Interviewer: How does an antibody grip a surface where acidic side chains sit among arginines, small hydrophobic groups and exposed backbone? That is the problem at this site on a putative pre-16S rRNA nuclease from Actinomycetota.

The target sequence is: MKIVALDFGSARTGVAVSDATGTIARPLEVVERASSPDGLARVRAIVHEQEAERVVVGLPLTLRGEQGSQALATEEFVRALQDALEVPVESYDERFTTTLAAGAPGTAPEDARAAAHLLDSYLTRMRAR

The starting Fv is: VH: EVKLLESGPGLVQPSQTLSLTCTVSGFSLTDHSVSWVRQPPGKGLEWIAAIRYKGSKYYNSALKSRLSINRDTSKSQVFLKMNSLQTEDTAIYFCTRIGGGRALKYWGPGTMVTVSS VL: DIQMTQSPPSLSASLGDKVTITCQASQDISDHLAWYQQKPGKAPRQLIRYADRLALGTPSRFSGSGSGRDFSFSISNVASEDIASYYCLQFYDRYTFGAGTKLEIK

This is the structural model for those sequences.
Amino acid sequence: MKIVALDFGSARTGVAVSDATGTIARPLEVVERASSPDGLARVRAIVHEQEAERVVVGLPLTLRGEQGSQALATEEFVRALQDALEVPVESYDERFTTTLAAGAPGTAPEDARAAAHLLDSYLTRMRAR
Amino acid sequence: EVKLLESGPGLVQPSQTLSLTCTVSGFSLTDHSVSWVRQPPGKGLEWIAAIRYKGSKYYNSALKSRLSINRDTSKSQVFLKMNSLQTEDTAIYFCTRIGGGRALKYWGPGTMVTVSS
Amino acid sequence: DIQMTQSPPSLSASLGDKVTITCQASQDISDHLAWYQQKPGKAPRQLIRYADRLALGTPSRFSGSGSGRDFSFSISNVASEDIASYYCLQFYDRYTFGAGTKLEIK
Repeated sequence: MKIVALDFGSARTGVAVSDATGTIARPLEVVERASSPDGLARVRAIVHEQEAERVVVGLPLTLRGEQGSQALATEEFVRALQDALEVPVESYDERFTTTLAAGAPGTAPEDARAAAHLLDSYLTRMRAR
Repeated sequence: EVKLLESGPGLVQPSQTLSLTCTVSGFSLTDHSVSWVRQPPGKGLEWIAAIRYKGSKYYNSALKSRLSINRDTSKSQVFLKMNSLQTEDTAIYFCTRIGGGRALKYWGPGTMVTVSS
Repeated sequence: DIQMTQSPPSLSASLGDKVTITCQASQDISDHLAWYQQKPGKAPRQLIRYADRLALGTPSRFSGSGSGRDFSFSISNVASEDIASYYCLQFYDRYTFGAGTKLEIK
């Protein structure tokens, strides 16, 4: 299962993708203003080009599990993606792992590397189930 | 306007192969995914198979060994084949388009298939 | 495969009643559940998507709720046009319909 992960930020959103087996995460790119019409169109284009079967968006809850303003903005973004995409879109609680599996290192933008760490955590958790 | 229309043989005998066609209009098969769902008379809905806009194929696990889904994008047609028919395969067969939110939003009227000797 | 347990299999209601139908998934499916209405002799119609979001053209007396494994669908102020069968559909991994609920008006 090929999966795209998004580390949402209102100004900059990191994008990572898994391999076709859903085992290895790699950073892909950064989408600017992902919740804008142009940003949503770019995310949809990425999902189409990568042939992703699922999209995962990191949900930044507080340590006590409460939704702050960033978590609420992220949920609104998730709903917008759910309307725009033909693939399942889910949020993933970033607190589910205390150790991110290594993402692809190198010259990738920091935001895209953060999305790769998020995706690696998601893939590890899905395999353990 | 999105439209889907099923066509098939109506009556078939046990052990034969079912061939169904879904003809679509108002969208391109290269942009949207299509699914097949069946309903035995007086019973519930059962998802059968889907083909995605880039050609990836998905099947109901219980039926997978008997199923083949294909398409001809230039003719706007999706095909379903089911081998080794049994009387339990008697059902109305629908084709649907997968829409935004991954819901089965657009449905054809269905075609009745009766498997009887 | 993901199994869906829908209950009750049938309901009898008076006009103006509120009715509730439930679906339980065999695993966590997040909010990836839809609800369909099927009238006799017709193709199913989408009413609710992503557990609680009304599809375009769905009257506001229909509602859905739930996440994870447990989901509910309700019709408030049941009307005669609501005579139909109702199905949940999980779309987290492929597709699985619930067994359905037949609503009759007495």

Designer: The structures are computed, and every effect on binding is a model's judgement of the predicted interface, not a measurement. HC and LC mark the antibody's heavy and light chains, each numbered sequentially; residues without a chain label belong to the target.

Interviewer: What happens with HC aspartate 31 to leucine, in CDR-H1?

Designer: It is expected to be a weaker binder, so the starting design stays. The aspartate only grazes Glu86, yet with leucine the model finds no reliable binding position. That faint contact does not explain the loss.

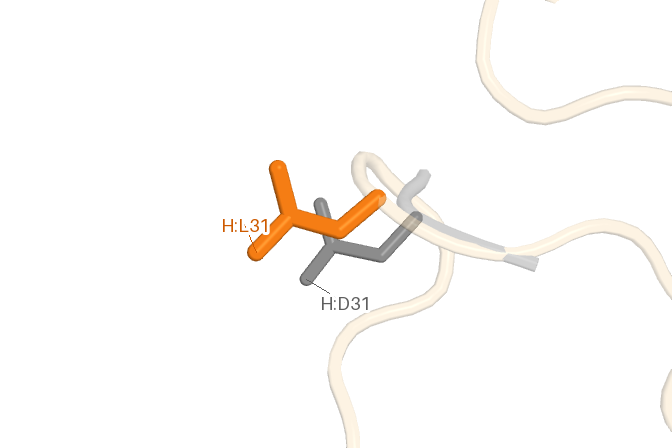
HC aspartate 31 to leucine, with no target residue near enough to draw; close-ups show old side chains gray, new ones orange and target residues blue. In every panel, a dashed line is a polar contact in that particular model; only those that persist from model to model count as bonds in the text.

Interviewer: And HC tyrosine 53 to glutamine, in CDR-H2?

Designer: This candidate is expected to be a stronger binder and becomes the best design so far. Both side chains rest against His48, and HC Ile98 now packs against Glu86. A slimmer, flexible polar group may fit beside the histidine more easily.

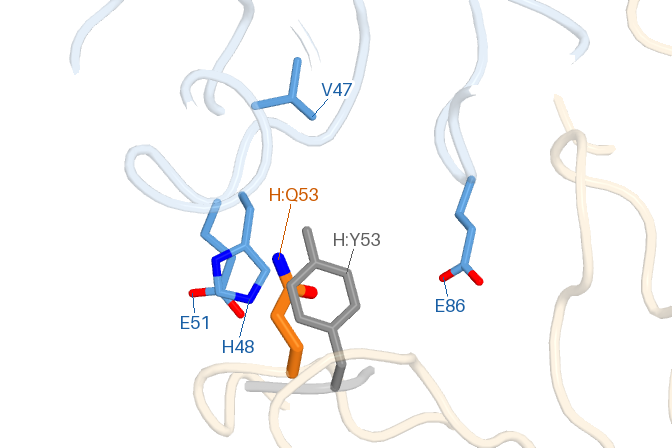
HC tyrosine 53 to glutamine, with target His48, Glu51 and Glu86.

Interviewer: What about HC glycine 101 to tyrosine, in CDR-H3?

Designer: A much weaker binder is expected, and the replacement is dropped. The glycine makes a backbone-to-backbone hydrogen bond with Leu85, whereas the tyrosine version cannot be placed with confidence. Such a close approach probably leaves no room for a ring.

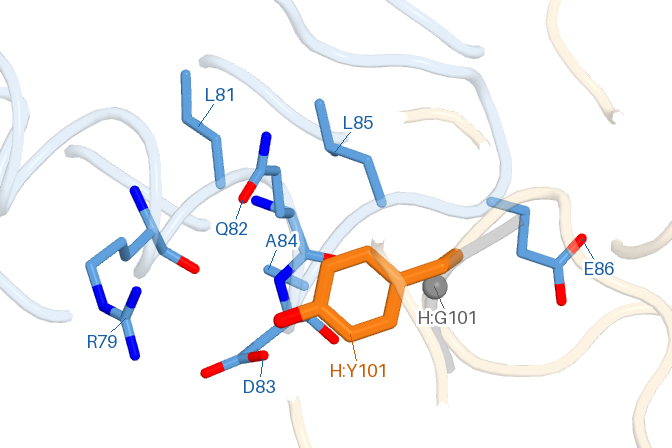
HC glycine 101 to tyrosine, laid onto the earlier design's pose, with target Gln82, Leu85 and Glu86.

Interviewer: Next door, HC glycine 100 to proline?

Designer: That is expected to be a much stronger binder, and proline is kept. Glycine brushes Asp83 and Leu85; proline lightly touches the whole stretch from Gln82 to Glu86, while HC Ile98 loses its packing. Proline restricts the backbone, so I infer that it holds the loop in a useful shape.

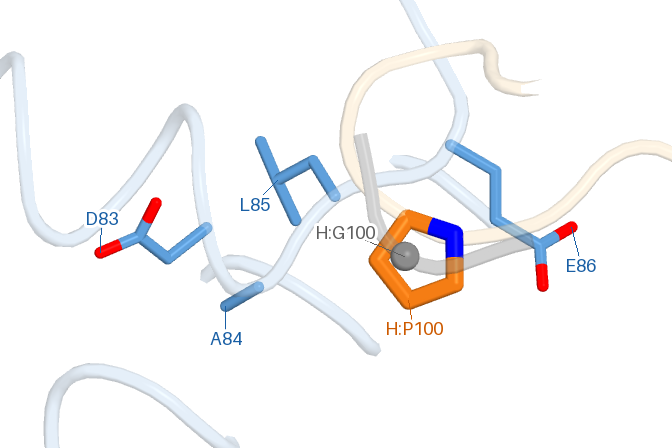
HC glycine 100 to proline, with target Asp83, Ala84, Leu85 and Glu86.

Interviewer: Suppose we combine HC glycine 55 to aspartate, HC tyrosine 58 to leucine, LC tyrosine 50 to arginine and LC tyrosine 92 to histidine?

Designer: The candidate is expected to be a much weaker binder and is set aside. Beforehand, HC Tyr58 lies against Glu53, LC Tyr50 contacts Gln82 and the Val89 backbone, and LC Tyr92 holds Arg54. Afterwards there is no dependable pose. Adding an acid near Glu51 at HC position 55 could also hurt, but no single replacement can be blamed.

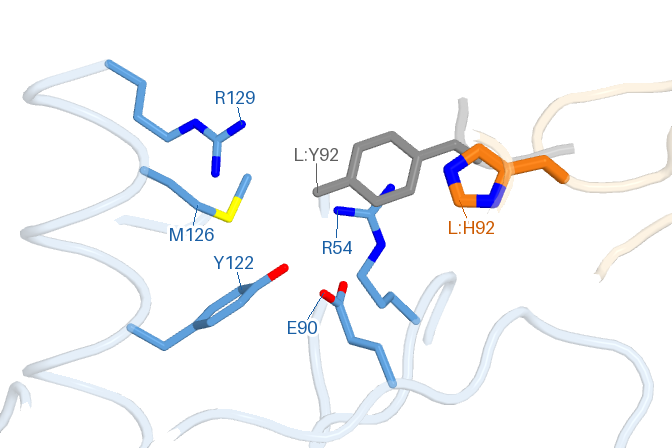
LC tyrosine 92 to histidine, with target Arg54, Glu90, Tyr122 and Arg129.

Interviewer: How about HC glutamine 53 to arginine with HC serine 56 to glycine?

Designer: The pair is expected to give a much weaker binder, so neither stays. Arginine adds hydrogen bonds to His48, but glycine gives up the serine's bond to Glu51, and LC Tyr50 loses its bond to Val89. Extra bonds in one spot need not improve the whole interface.

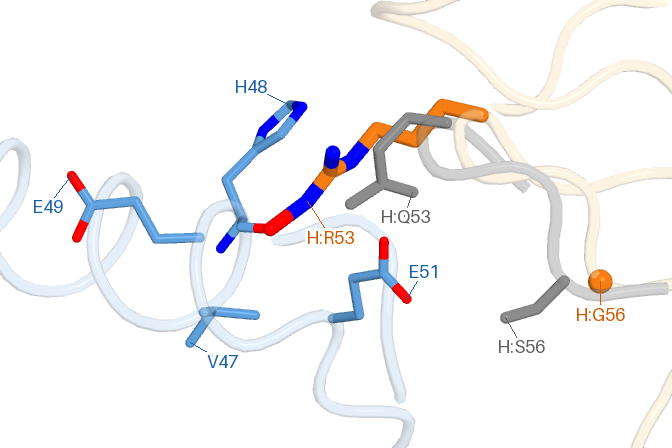
HC glutamine 53 to arginine and serine 56 to glycine, with target His48, Glu49 and Glu51.

Interviewer: And HC lysine 105 to glutamate with LC serine 30 to asparagine?

Designer: Here a stronger binder is expected, and both are carried forward. HC position 105, in CDR-H3, has no lasting target contact either way. The asparagine, in CDR-L1, just reaches Glu90 and Ser91, and HC Gln53 gains a hydrogen bond to Glu86. The benefit may be indirect.

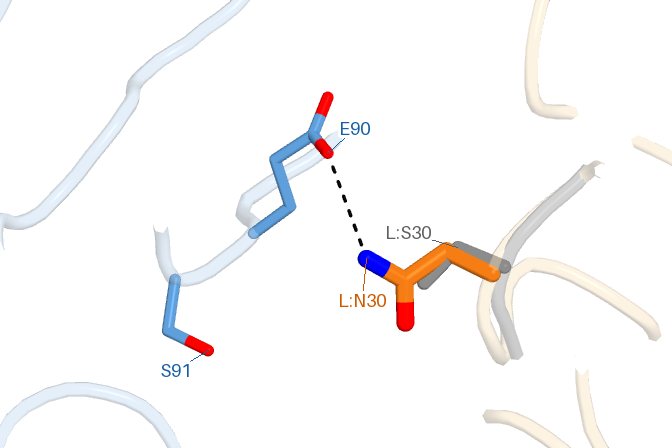
LC serine 30 to asparagine, with target Glu90 and Ser91.

Interviewer: What comes of HC arginine 102 to glycine, together with LC alanine 55 to leucine, phenylalanine 91 to tyrosine and tyrosine 95 to arginine?

Designer: This is expected to be a stronger binder, making it the best design so far. The CDR-H3 arginine lay across Glu86, Val87 and Pro88; glycine instead bonds backbone to backbone with Glu86. LC position 91 still skims Pro88, and the other two stay off the target. HC Lys54 gains a bond to the Glu49 backbone and LC Tyr92 one to Arg54, while bonds to Gln82 and Val89 are lost. Closer backbone pairing may help, but the credit belongs to the group.

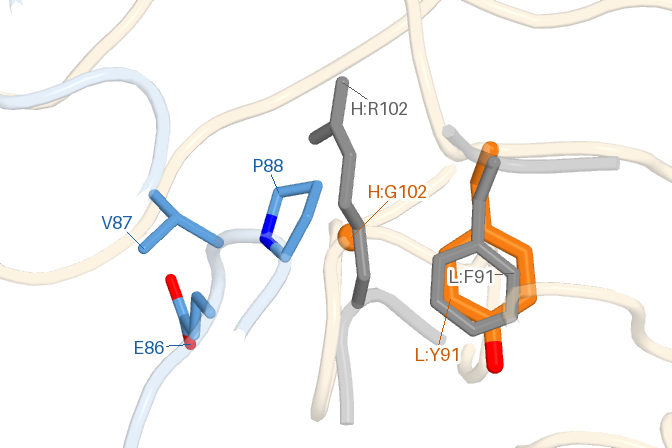
HC arginine 102 to glycine and LC phenylalanine 91 to tyrosine, with target Glu86, Val87 and Pro88.

Interviewer: Then HC glycine 102 to phenylalanine?

Designer: We should expect a much weaker binder, so glycine remains. The ring covers the residues that arginine did, but the backbone bond to Glu86 goes, as does LC His32's bond to Val89. A rigid ring may be harder to accommodate than either glycine or flexible arginine.

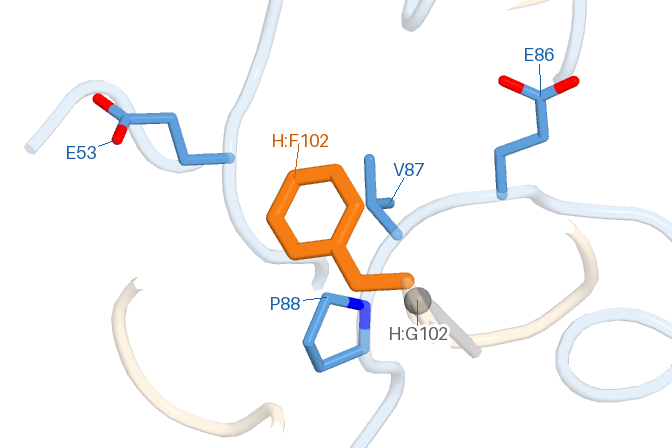
HC glycine 102 to phenylalanine, with target Glu86, Val87 and Pro88.

Interviewer: What of HC histidine 32 to aspartate and glycine 99 to aspartate, plus LC tyrosine 91 to methionine and tyrosine 92 to threonine?

Designer: Together they are expected to make a much weaker binder and are not kept. The pose shifts. HC His32 hydrogen-bonded to Glu86; aspartate there pairs with Arg44 but faces Glu86's like charge, and HC Asp99 is also near that glutamate. Methionine still skims Pro88, while threonine retains only the backbone bond to Arg54. Repulsion is a plausible contributor.

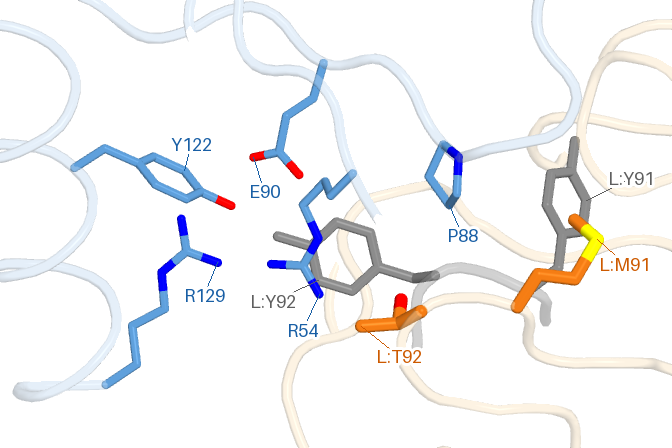
LC tyrosine 91 to methionine and tyrosine 92 to threonine, with target Arg54, Pro88 and Glu90.

Interviewer: And LC tyrosine 92 to glutamine alone, in CDR-L3?

Designer: Predicted binding is about the same, and tyrosine stays. Glutamine gives up side-chain hydrogen bonds to Arg54, Glu90, Tyr122 and Arg129, yet keeps the backbone bond and packing with Arg54. HC Gly102's bond to Glu86 also goes, but HC Arg97 forms a salt bridge there, perhaps compensating. The tyrosine's network looks replaceable.

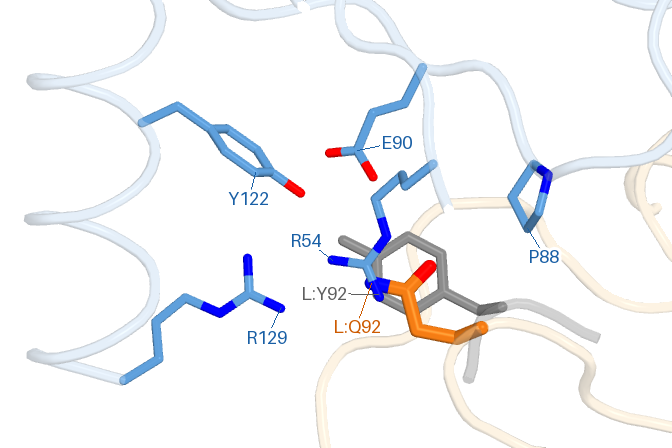
LC tyrosine 92 to glutamine, with target Arg54, Glu90, Tyr122 and Arg129.

Interviewer: Consider HC glutamine 53 to leucine, proline 100 to glycine and alanine 103 to isoleucine, with LC asparagine 30 to serine.

Designer: That candidate is expected to be a much weaker binder and is discarded. Leucine still meets His48, isoleucine stays off the target, and glycine and serine make only glancing contacts. Hydrogen bonds elsewhere are both gained and lost. I suspect the missing proline, given its earlier effect, though this does not isolate it.

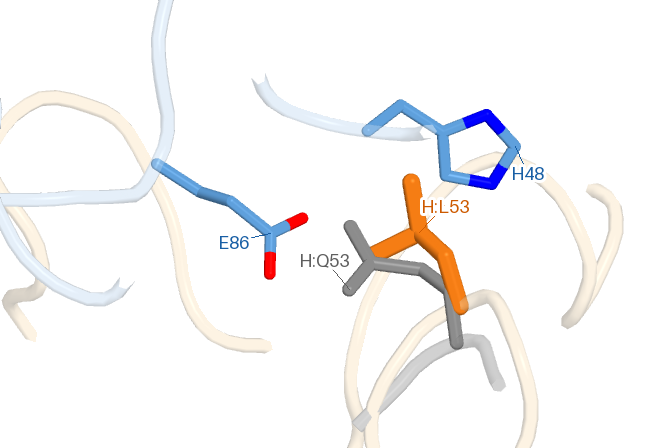
HC glutamine 53 to leucine, with target His48 and Glu86.

Interviewer: What about LC aspartate 31 to lysine with LC arginine 94 to glycine?

Designer: No real change in binding is expected, and neither is adopted. Lysine loses the aspartate's faint contact with Gln82, and LC position 94 has no stable contact before or after. Both seem peripheral.

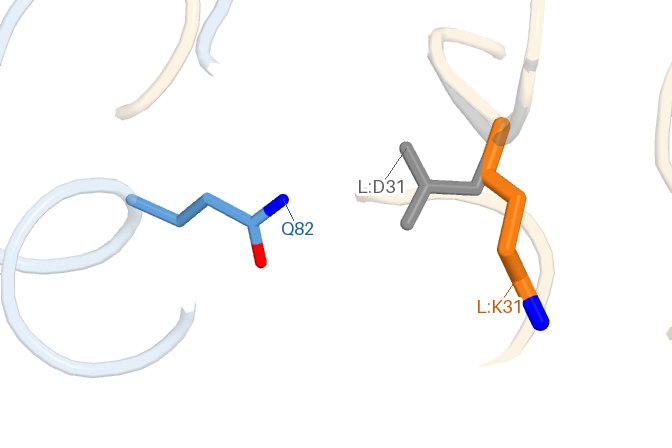
LC aspartate 31 to lysine, with target Gln82.

Interviewer: And LC arginine 53 to asparagine with LC tyrosine 92 to leucine?

Designer: The expectation is a much weaker binder, so both are left behind. The CDR-L2 arginine, although close to Arg79, forms a salt bridge with Asp83 and a hydrogen bond with Gln82; asparagine hardly reaches Asp83. Leucine packs against Arg54 and Pro88 but lacks the backbone bond that tyrosine and glutamine share. Either loss could matter.

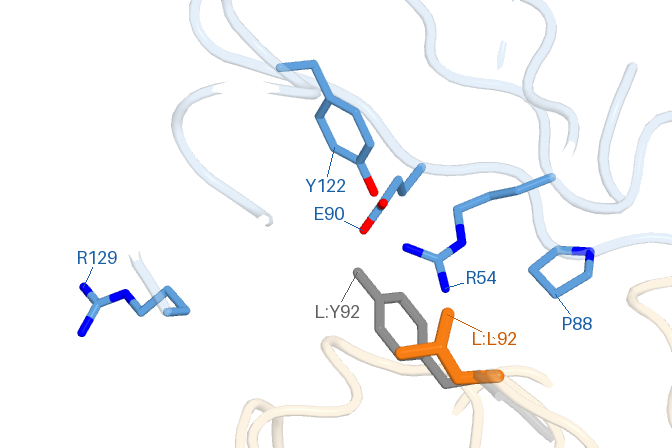
LC tyrosine 92 to leucine, with target Arg54, Pro88 and Glu90.

Interviewer: How does LC asparagine 30 to serine fare alone?

Designer: It is expected to bind about equally well, and asparagine is retained. Both merely brush Glu90. This hints that HC Glu105 supplied their earlier joint gain, although the surrounding design has since changed.

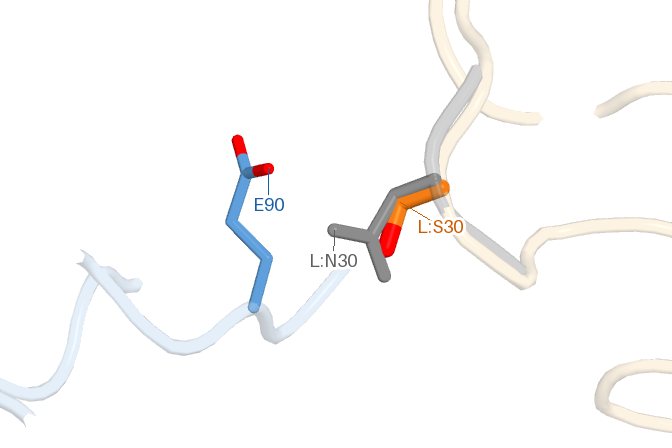
LC asparagine 30 to serine, with target Glu90.

Interviewer: And LC aspartate 28 to tyrosine with LC tyrosine 50 to threonine?

Designer: Expected binding is essentially unchanged, so the best design so far stands. The new tyrosine grazes Glu90 as well as Arg129, while threonine reduces the packing on Gln82 to a light touch. A ring at LC position 50 seems dispensable, at least in this pairing.

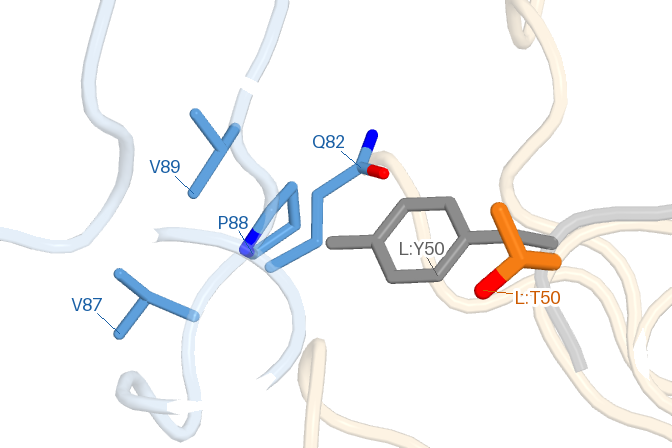
LC tyrosine 50 to threonine, with target Gln82, Pro88 and Val89.

Interviewer: Which design comes out best overall?

Designer: The one with HC Gln53, Pro100, Gly102 and Glu105, and LC Asn30, Leu55, Tyr91 and Arg95. It has a confidently modelled interface and is expected to be a much stronger binder than the starting design.

Its sequence is: VH: EVKLLESGPGLVQPSQTLSLTCTVSGFSLTDHSVSWVRQPPGKGLEWIAAIRQKGSKYYNSALKSRLSINRDTSKSQVFLKMNSLQTEDTAIYFCTRIGPGGALEYWGPGTMVTVSS VL: DIQMTQSPPSLSASLGDKVTITCQASQDINDHLAWYQQKPGKAPRQLIRYADRLLLGTPSRFSGSGSGRDFSFSISNVASEDIASYYCLQYYDRRTFGAGTKLEIK

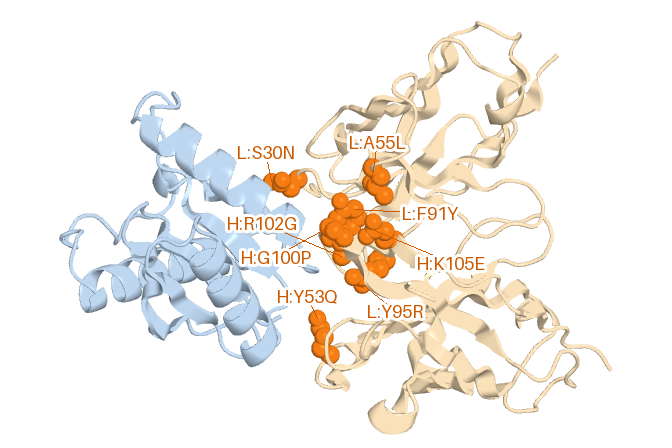
The final complex, with the target pale blue, the binder pale orange and side chains that differ from the start as orange spheres.

Interviewer: So what does this target want from a binder?

Designer: The predictions favor a CDR-H3 that lies close against the backbone of Leu85 and Glu86, with proline at HC position 100 and glycines at 101 and 102. They favor glutamine over tyrosine at HC position 53, beside His48. The best design also offers hydrogen-bond donors to the glutamates: HC His32 to Glu86, and HC Arg52 and Ser56 to Glu51.

On the other chain, LC His32 rests on Pro88 and bonds to the Val89 backbone, and positive LC Arg53 pairs with Asp83. LC position 92 can be tyrosine or glutamine, both of which pack on Arg54 and keep a backbone bond to it.

The predictions argue against aromatic rings at HC positions 101 and 102 and leucine at HC position 31. Less certainly, because those replacements came in groups, they discourage new acids near Glu51 or Glu86 and giving up the salt bridge to Asp83.